A Nanobody Against a RusA-like Holliday Junction Resolvase

The target is a Holliday junction resolvase, a RusA-like endonuclease from Desulfovibrionaceae, and the chain used here may be one domain of it. Enzymes of this family cut four-way DNA junctions. The binder is a nanobody, a single antibody domain that usually meets its target through three loops, CDR1, CDR2 and CDR3, sometimes helped by the framework between them. All structures and outcomes below are computed, not measured, and experiments could disagree with them.

Target: MKLVVKIVPKAQMRARHGVVNGFSRTYKDKRQAAEEEALMTLLGPYQPTQPFQGQLLLGVKAFLPIPSSKTKTFKNLARKGVVRPTTKPDLDNLLKHVKDCLSKLRFWEDDKLVVGYLPHTGKYYSDEPRWEIEILECPHV
Starting binder: EVQLVESGGGVVQPGGSLRLSCVASRIDVSLHIMAWYRQTPGNQRDWLATIFRAGGTNYADSVKGRFTVSRDNAKNTVYLQMNSLRPEDTALYYCRDLLEGYWGQGTLVTVSS

Predicted starting complex, target first:
């Protein structure tokens, strides 16, 4: 399964922790909830009838906006994939966000079925910010 | 805790229609992402339809154009309108809250002459 999601990639924010009425509670930020629903809405058309059940390889390319303040040379290298983002958001938080949304839409029974990542998983620059997501069933050898 | 109660299942002839209901308690369906699934014996639960917070909907190809998911926020209820029913639509139908992962108990639909 290969899909393209035309939205600026966002990372999962850390859960908020606090004490409410003397009890420890974990809260989801309203902004994270809105970003999560936005991604789930765009993933919705790809929702499989049955979740993947076997071993999976996951490919994720997060295409981030090229900073407008960079030189023309930097922007050209960014478009070619020669220079890649080394700033926030962190790749692991981007992956957590995508995997959480895919899990909620039941693309797979459990995210533990993801046994590895496809080789081009990473952060990239593009003039067209988007996610490129690939889910590959890993055949038994 | 959270309860999802499906109803409206029954026996219907091929080509017939049924409307399923899912009444929720302790969640507000207008603030959640709700879905319908169905299951035949020995198989996984198949996704059928999703309704999002803003009212957008998606359908599995097997039911697109025949089934419609909707909700009534005042009654805290999600519906599945099933038209042009076929024998292969015979299944146990479940409502699910996709955000919290809760399932209902299911309602049986039988399509036979």
């Amino acid at each position: 399964m290969k899909l393209v999601v035309k939205i600026v990639p966002k990372a999962q924010m850390r859960a908020r922790h606090g004490v409410v009425n003397g009890f420890s509670r974990t809260y989801k930020d309203k902004r994270q909830a809105a970003e999560e629903e936005a991604l789930m809405t765009l993933l919705g058309p790809y929702q499989p009838t049955q979740p993947f059940q076997g071993q999976l390889l996951l490919g994720v390319k997060a295409f981030l906006p090229i900073p407008s303040s960079k030189t023309k040379t930097f922007k050209n290298l960014a478009r070619k994939g020669v220079v890649r983002p080394t700033t926030k958001p962190d790749l692991d938080n981007l992956l957590k966000h995508v995997k959480d949304c895919l899990s909620k839409l039941r693309f797979w029974e459990d995210d533990k079925l993801v046994v590895g990542y496809l080789p081009h998983t990473g952060k990239y620059y593009s003039d067209e910010p988007r996610w490129e997501i690939e889910i590959l069933e890993c055949p038994h050898v | 805790e959270v309860q999802l109660v499906e109803s409206g299942g029954g026996v219907v002839q091929p080509g017939g229609s049924l409307r399923l209901s899912c009444v929720a308690s302790r969640i507000d369906v207008s603030l959640h992402i709700m879905a319908w699934y169905r299951q035949t014996p020995g198989n996984q639960r198949d996704w059928l339809a999703t309704i999002f917070r803003a009212g957008g909907t998606n359908y599995a190809d097997s039911v697109k154009g025949r089934f419609t998911v909707s909700r009534d926020n005042a009654k805290n209820t999600v519906y599945l309108q099933m038209n042009s029913l076929r024998p292969e639509d015979t299944a146990l139908y479940y409502c699910r809250d996709l955000l919290e992962g809760y399932w209902g108990q299911g309602t049986l639909v039988t399509v036979s002459s």

Residues are numbered sequentially along each chain, not by an antibody scheme. The starting design has no placement on the target that can be trusted, so its contacts cannot be listed. Each mutant is compared with the parent sequence, meaning the best design so far.

1. The first substitution is A54L, in CDR2 of the starting design. What Ala54 touches is unknown. A54L: a worse binder, by prediction. The mutant has no reliable placement either, so no contact explains the result. Leucine is simply larger and greasier than alanine, and that brings no predicted benefit here. The parent sequence is unchanged.

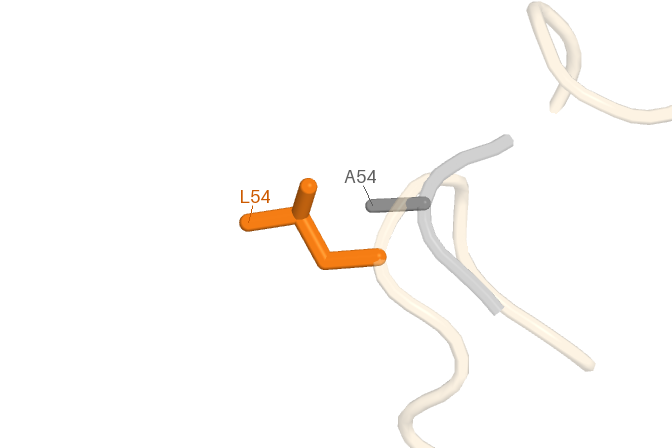
Close-up of A54L, with the old side chain gray and the new one orange; target residues would be blue, but none is close enough to be drawn. Dashes in these pictures mark polar contacts in a single prediction; the description keeps to bonds found in a majority of the models.

2. Two substitutions come together, N58G in CDR2 and L99Y in CDR3. The contacts of Asn58 and Leu99 in the parent sequence are unknown. The way I see it, N58G with L99Y is a predicted loss for binding. The new residues have no dependable contacts, so the cause stays open, and the pair cannot show which change does the harm. Neither is kept.

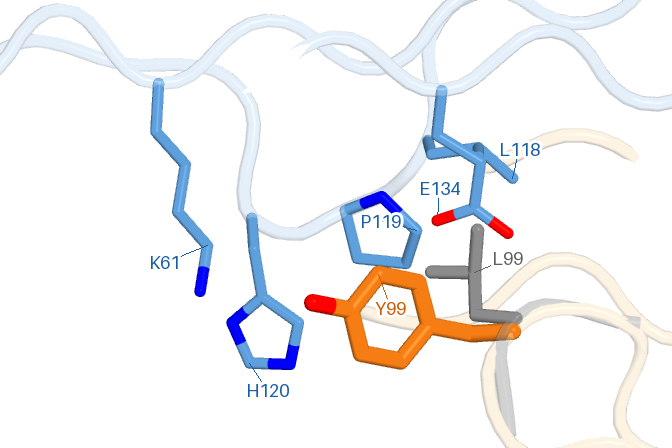
Close-up of L99Y, the old binder laid onto the new pose, with target residues Lys61, Leu118, Pro119, His120 and Glu134.

3. F52E replaces a large aromatic side chain in CDR2 with an acidic one. The surroundings of Phe52 are still unresolved. Following F52E, the complex with the target is predicted to be less stable. Glu52 has no trustworthy contacts, so the model offers no direct explanation; the exchange of a greasy ring for a negative charge is drastic, and may be poorly tolerated. Phe52 stays.

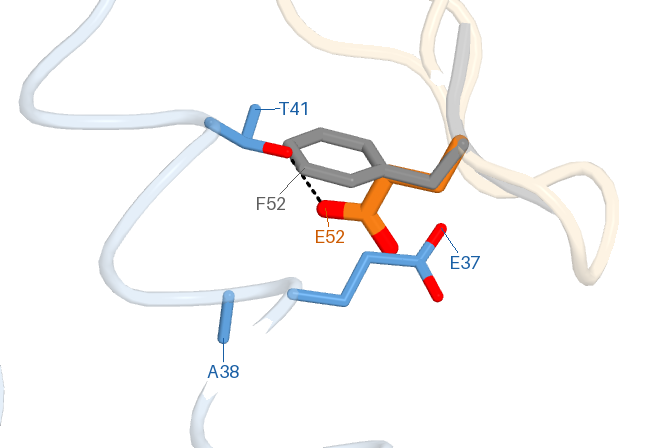
Close-up of F52E, the old binder laid onto the new pose, with target residues Glu37, Ala38 and Thr41.

4. I33V trims a CDR1 side chain by one carbon and keeps it nonpolar. Ile33 has no contacts that can be relied on. If this binder is edited by I33V, it is predicted to bind the target more strongly. Val33 now rests against target Met40, a contact between two nonpolar side chains. That probably suits the site, though with no clear earlier pose the gain cannot be traced to it. Val33 enters the parent sequence.

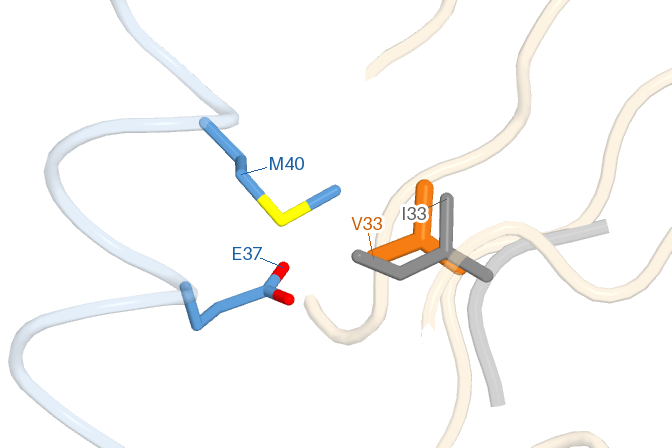
Close-up of I33V, with target residues Glu37 and Met40.

5. L98G removes a whole side chain from CDR3. In the parent sequence, Leu98 makes only slight contact with target Met40, Gln47, Lys104 and Leu105. Carrying L98G, the binder is predicted to bind far worse than the parent sequence. The mutant's pose is not reliable, and the contacts of Leu98 look too light to account for so large a drop. Leu98 is retained.

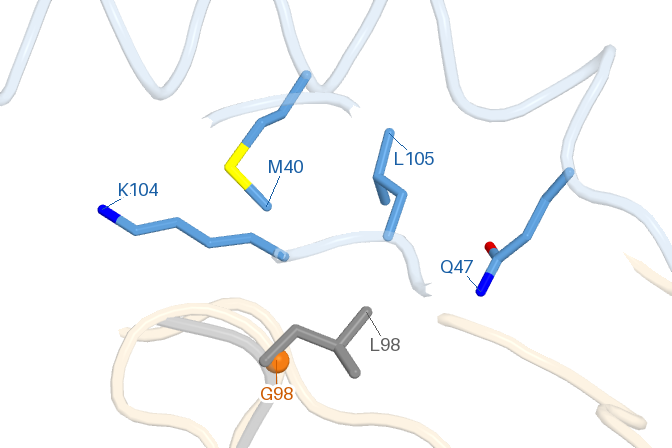
Close-up of L98G, the variant laid onto the earlier design's pose, with target residues Met40, Gln47, Lys104 and Leu105.

6. T50A takes the hydroxyl group from a CDR2 residue. Thr50 hydrogen-bonds to target Gln47. For the binder carrying T50A, the association with the target is predicted to be strongly disfavored relative to the parent sequence. Ala50 has no dependable contact. Its side chain cannot form a hydrogen bond, so losing the link to Gln47 is a likely part of the cost. Thr50 remains.

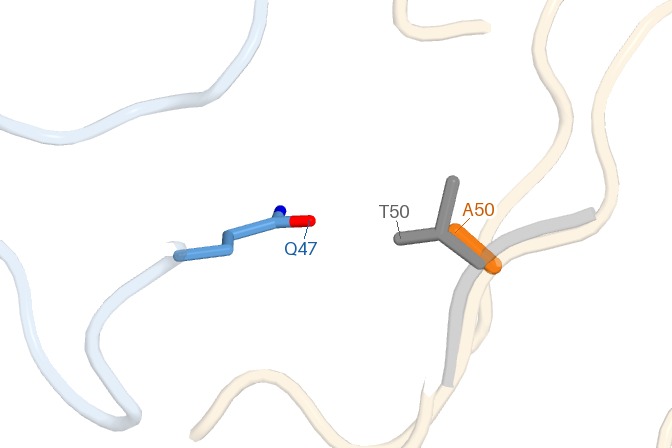
Close-up of T50A, the variant laid onto the earlier design's pose, with target residue Gln47.

7. L98W returns to CDR3 and puts a large aromatic residue where Leu98 lightly meets Met40, Gln47, Lys104 and Leu105 of the target. L98W: a far worse binder, by prediction. No trusted pose shows where Trp98 goes. Since glycine fails at this stage too, size alone does not explain the position. Leu98 stays again.

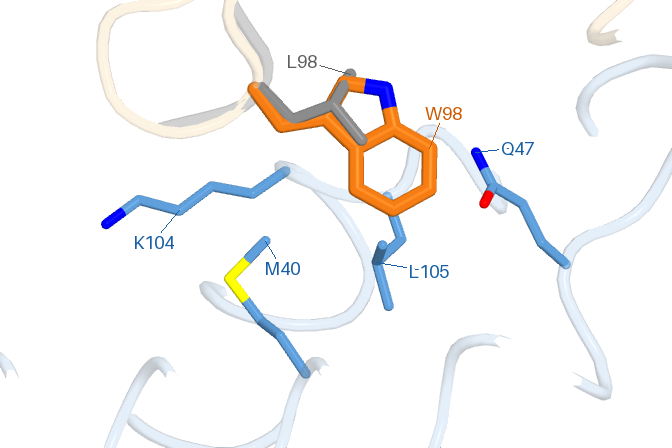
Close-up of L98W, the variant laid onto the earlier design's pose, with target residues Met40, Gln47, Lys104 and Leu105.

8. L98F and L99I change neighboring CDR3 residues. Leu98 has the same slight contacts as before, while Leu99 sits against target Met40. The way I see it, L98F with L99I is a large predicted loss for binding. Neither new side chain has a reliable position. Both remain nonpolar, so a change in polarity is not the explanation, and the pair leaves the blame undivided. The parent sequence stands.

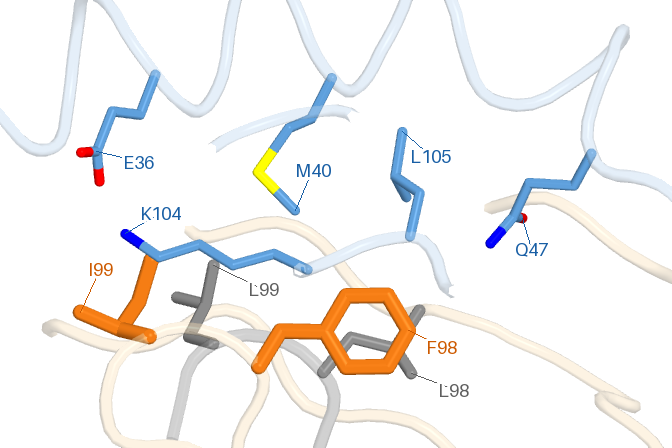
Close-up of L98F and L99I, with target residues Glu36, Met40, Gln47, Lys104 and Leu105.

9. N58E swaps a neutral polar CDR2 residue for a charged one. Asn58 lies against target Gly44 and Pro45. Following N58E, the complex with the target is predicted to be much less stable. Glu58 has no contact that can be trusted. Neither Gly44 nor Pro45 has a charged side chain to pair with the acid, which may be why it is unwelcome. Asn58 is kept.

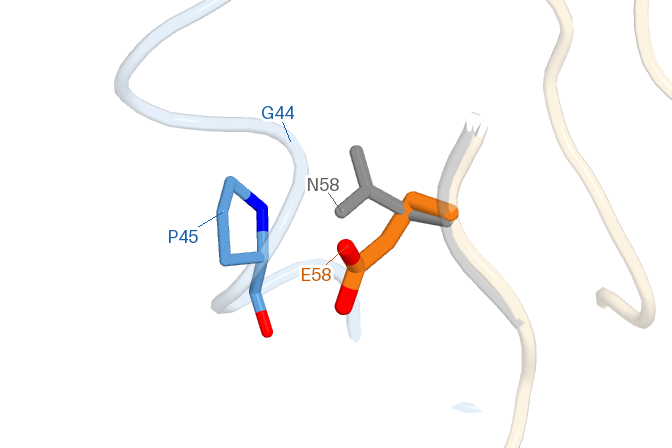
Close-up of N58E, the variant laid onto the earlier design's pose, with target residues Gly44 and Pro45.

10. L99D places an acid in CDR3 where Leu99 touches target Met40. If this binder is edited by L99D, it is predicted to bind the target far more strongly. Asp99 forms a salt bridge with target Lys104, although it also lies near the acidic Glu36. Elsewhere, binder Arg53 gains a salt bridge with Glu36 and a side-chain hydrogen bond to the backbone of Ala33, while coming near Lys104. Matching opposite charges is the likely advantage. Asp99 joins the parent sequence.

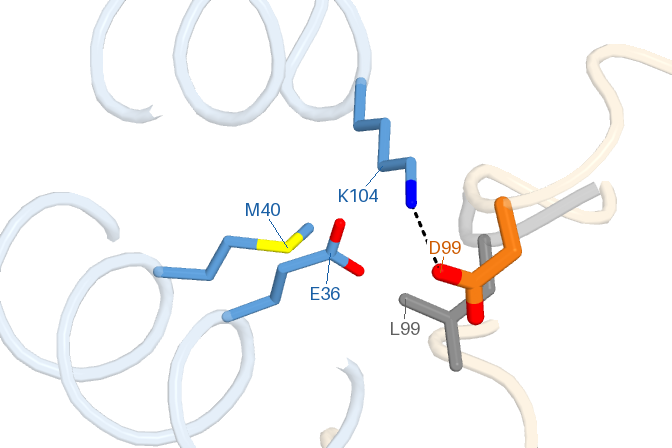
Close-up of L99D, with target residues Glu36, Met40 and Lys104.

11. D99E keeps the negative charge and lengthens the side chain. Asp99 has its salt bridge with target Lys104 and its uneasy neighbor Glu36. Carrying D99E, the binder is predicted to bind worse than the parent sequence. Glu99 bridges both Lys28 and Lys104, but now lies near two acids, Glu36 and Glu37, and binder Arg53 loses its salt bridge with Glu36. The added repulsion and the lost bridge probably outweigh the extra lysine. Asp99 remains.

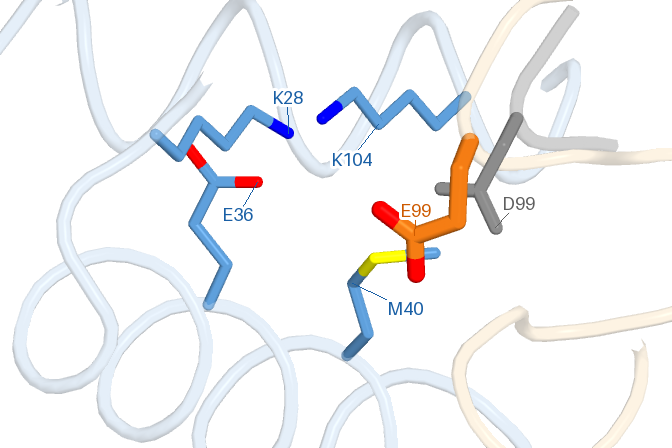
Close-up of D99E, with target residues Lys28, Glu36, Met40 and Lys104.

12. F52R and N58L both alter CDR2. Phe52 lies against target Met40, Thr41 and Leu105; Asn58 meets Gly44 and Pro45. For the binder carrying F52R and N58L, the association with the target is predicted to be disfavored relative to the parent sequence. Arg52 gains a salt bridge with Glu37 and a hydrogen bond to Thr41, while Leu58 moves to Leu105. But the whole pose shifts, and binder Gln44 and Asp46 lose hydrogen bonds to Gln53 and Gln50. Those losses may offset the new bridge; the two substitutions cannot be judged separately. Neither is carried forward.

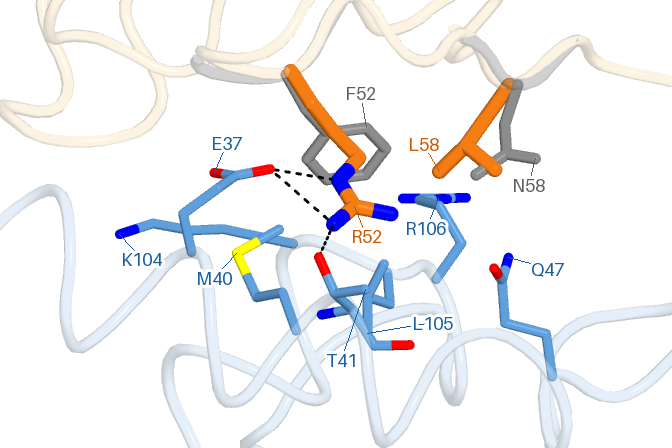
Close-up of F52R and N58L, the old binder laid onto the new pose, with target residues Glu37, Met40, Thr41, Gln47, Lys104, Leu105 and Arg106.

13. N58F tests an aromatic side chain beside target Gly44 and Pro45, where Asn58 sits. N58F: a worse binder, by prediction. Phe58 keeps both neighbors and adds Thr41, so the contact list does not explain the loss. More contact is evidently not always better; perhaps the ring is too bulky or too greasy here. Asn58 stays.

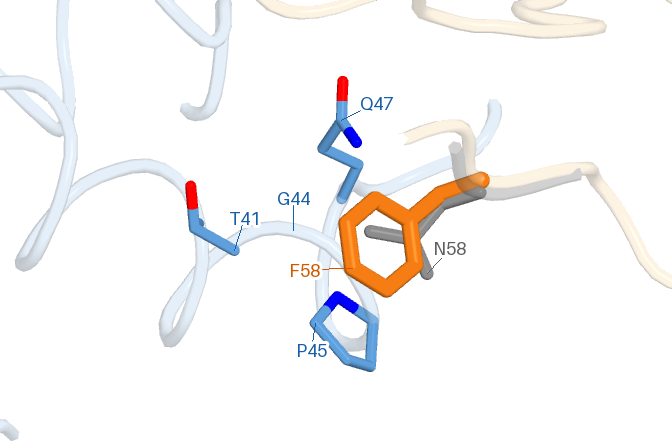
Close-up of N58F, with target residues Thr41, Gly44, Pro45 and Gln47.

14. F52L in CDR2 is paired with R96A in CDR3. Phe52 touches target Met40, Thr41 and Leu105; Arg96 lies along Arg106 despite their shared positive charge. The way I see it, F52L with R96A is a predicted gain for binding. Leu52 keeps Met40 and Thr41 but gives up Leu105, and Ala96 has no lasting contact. Binder Ala54 now meets Glu37, and Leu98 meets Arg106. Relief of the repulsion between arginines may help, but the pair does not isolate it. Leu52 and Ala96 enter the parent sequence.

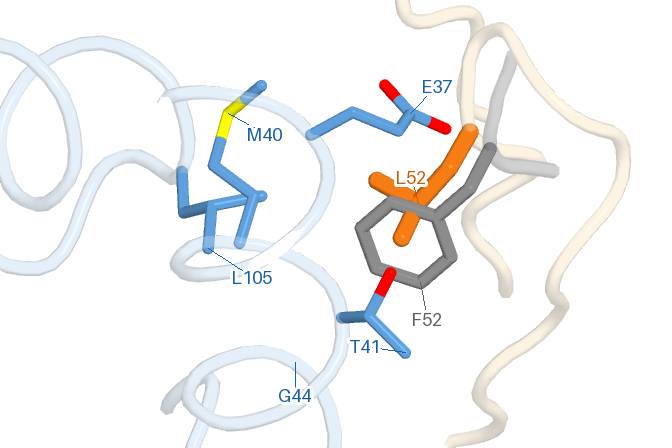
Close-up of F52L, with target residues Glu37, Met40, Thr41, Gly44 and Leu105.

15. L52K and L98D put charges in two loops. Leu52 lies against target Met40 and Thr41, and Leu98 against Arg106. Following L52K and L98D, the complex with the target is predicted to be much less stable. Neither new residue has a dependable contact. Lysine is a poor replacement for a greasy side chain beside Met40, a plausible part of the loss, but the share of each substitution is unknown. Both leucines stay.

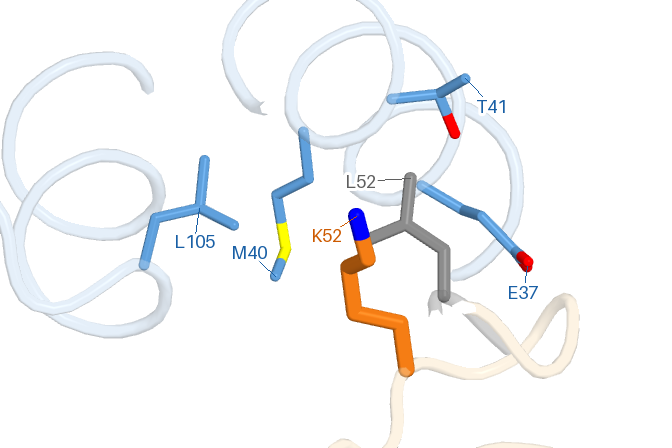
Close-up of L52K, with target residues Glu37, Met40, Thr41 and Leu105.

16. A96R and L98G both fall in CDR3. Ala96 has no lasting target contact, while Leu98 rests on target Arg106. If this binder is edited by A96R and L98G, it is predicted to bind the target more strongly. The side chain of Arg96 hydrogen-bonds to the backbone of Lys104 and lies along Arg106, like charges notwithstanding. Gly98 only grazes Lys104, while binder Tyr37 gains contact with Arg106 and Asp99 with Lys104. The small glycine may leave room for the arginine, but the two effects are not separated. Both substitutions are carried forward.

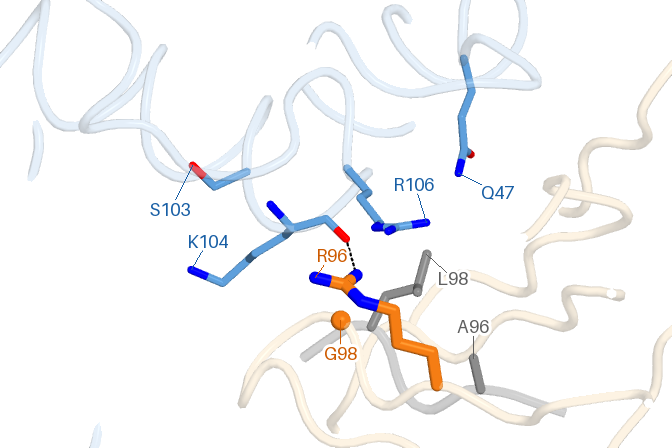
Close-up of A96R and L98G, with target residues Gln47, Ser103, Lys104 and Arg106.

17. G98E adds an acidic side chain where Gly98 only grazes target Lys104. Carrying G98E, the binder is predicted to bind worse than the parent sequence. Glu98 lies against Arg106, and Asp99 regains a salt bridge with Lys104, yet binder Trp103 loses its contact with Arg106. That lost aromatic contact may cost more than the added charge returns. Gly98 stays.

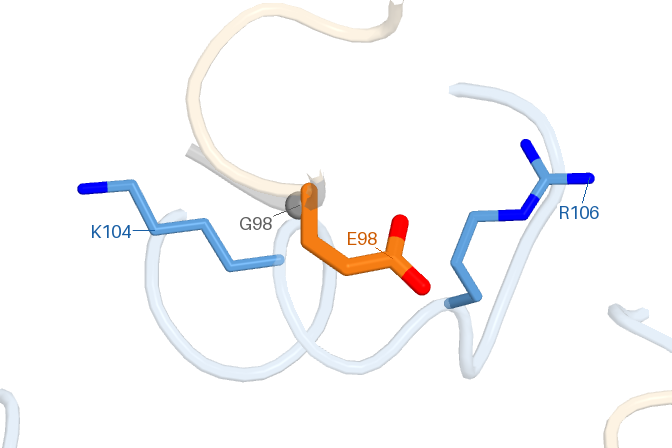
Close-up of G98E, with target residues Lys104 and Arg106.

The overall best is therefore the mutant from trial 16. It differs from the starting design by I33V, F52L, L98G and L99D, with Arg96 restored, and is predicted to bind far better than that design, in a pose the model holds with confidence.

Final binder: EVQLVESGGGVVQPGGSLRLSCVASRIDVSLHVMAWYRQTPGNQRDWLATILRAGGTNYADSVKGRFTVSRDNAKNTVYLQMNSLRPEDTALYYCRDGDEGYWGQGTLVTVSS

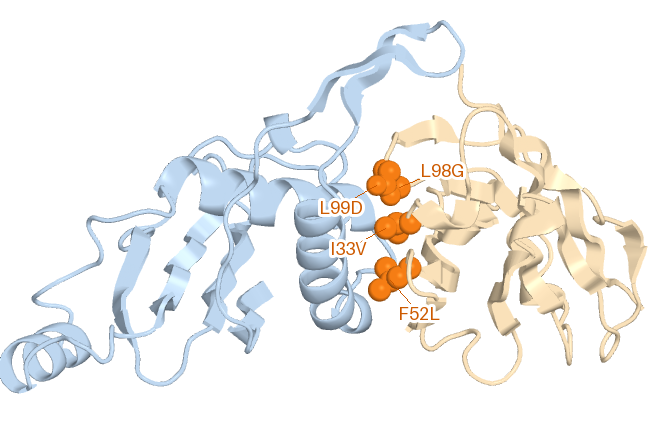
The whole final complex, with the target pale blue, the binder pale orange, and the side chains that differ from the start shown as orange spheres.

What this target wants from a binder, as far as the predictions show, is a modest nonpolar center with well-matched polar and charged contacts around it. At the center, they favor valine at 33 against Met40 and leucine at 52 against Met40 and Thr41. Leucine's advantage over phenylalanine was seen only alongside R96A. Glutamate at 52 loses on its own, and arginine and lysine appear only in losing pairs.

Around that center, the predictions favor threonine at 50, bonded to Gln47, and asparagine at 58, beside Gly44 and Pro45. Phenylalanine and glutamate both lose at 58. Ala54 is best left small, though leucine was tried there only before a reliable pose existed.

Charge needs precise placement. The predictions favor aspartate at 99, near Lys28 and Lys104, over the longer glutamate. Arg53, never varied, pairs with Glu36, and its backbone hydrogen-bonds to Glu37. An acid close to Glu36 and Glu37 risks repulsion.

Positions 96 and 98 depend on their surroundings. Arginine at 96 leaves and returns in two winning pairs, so its own value is unsettled. Glycine at 98 loses heavily in an earlier parent sequence, yet belongs to the best design, where glutamate does worse.

The framework contributes too. Tyr37 and Trp103 contact Arg106, while Gln44, Arg45, Asp46 and Trp47 hold the loop from Gln47 to Gln53. None of these was varied, so keeping them is a cautious choice, not a tested rule.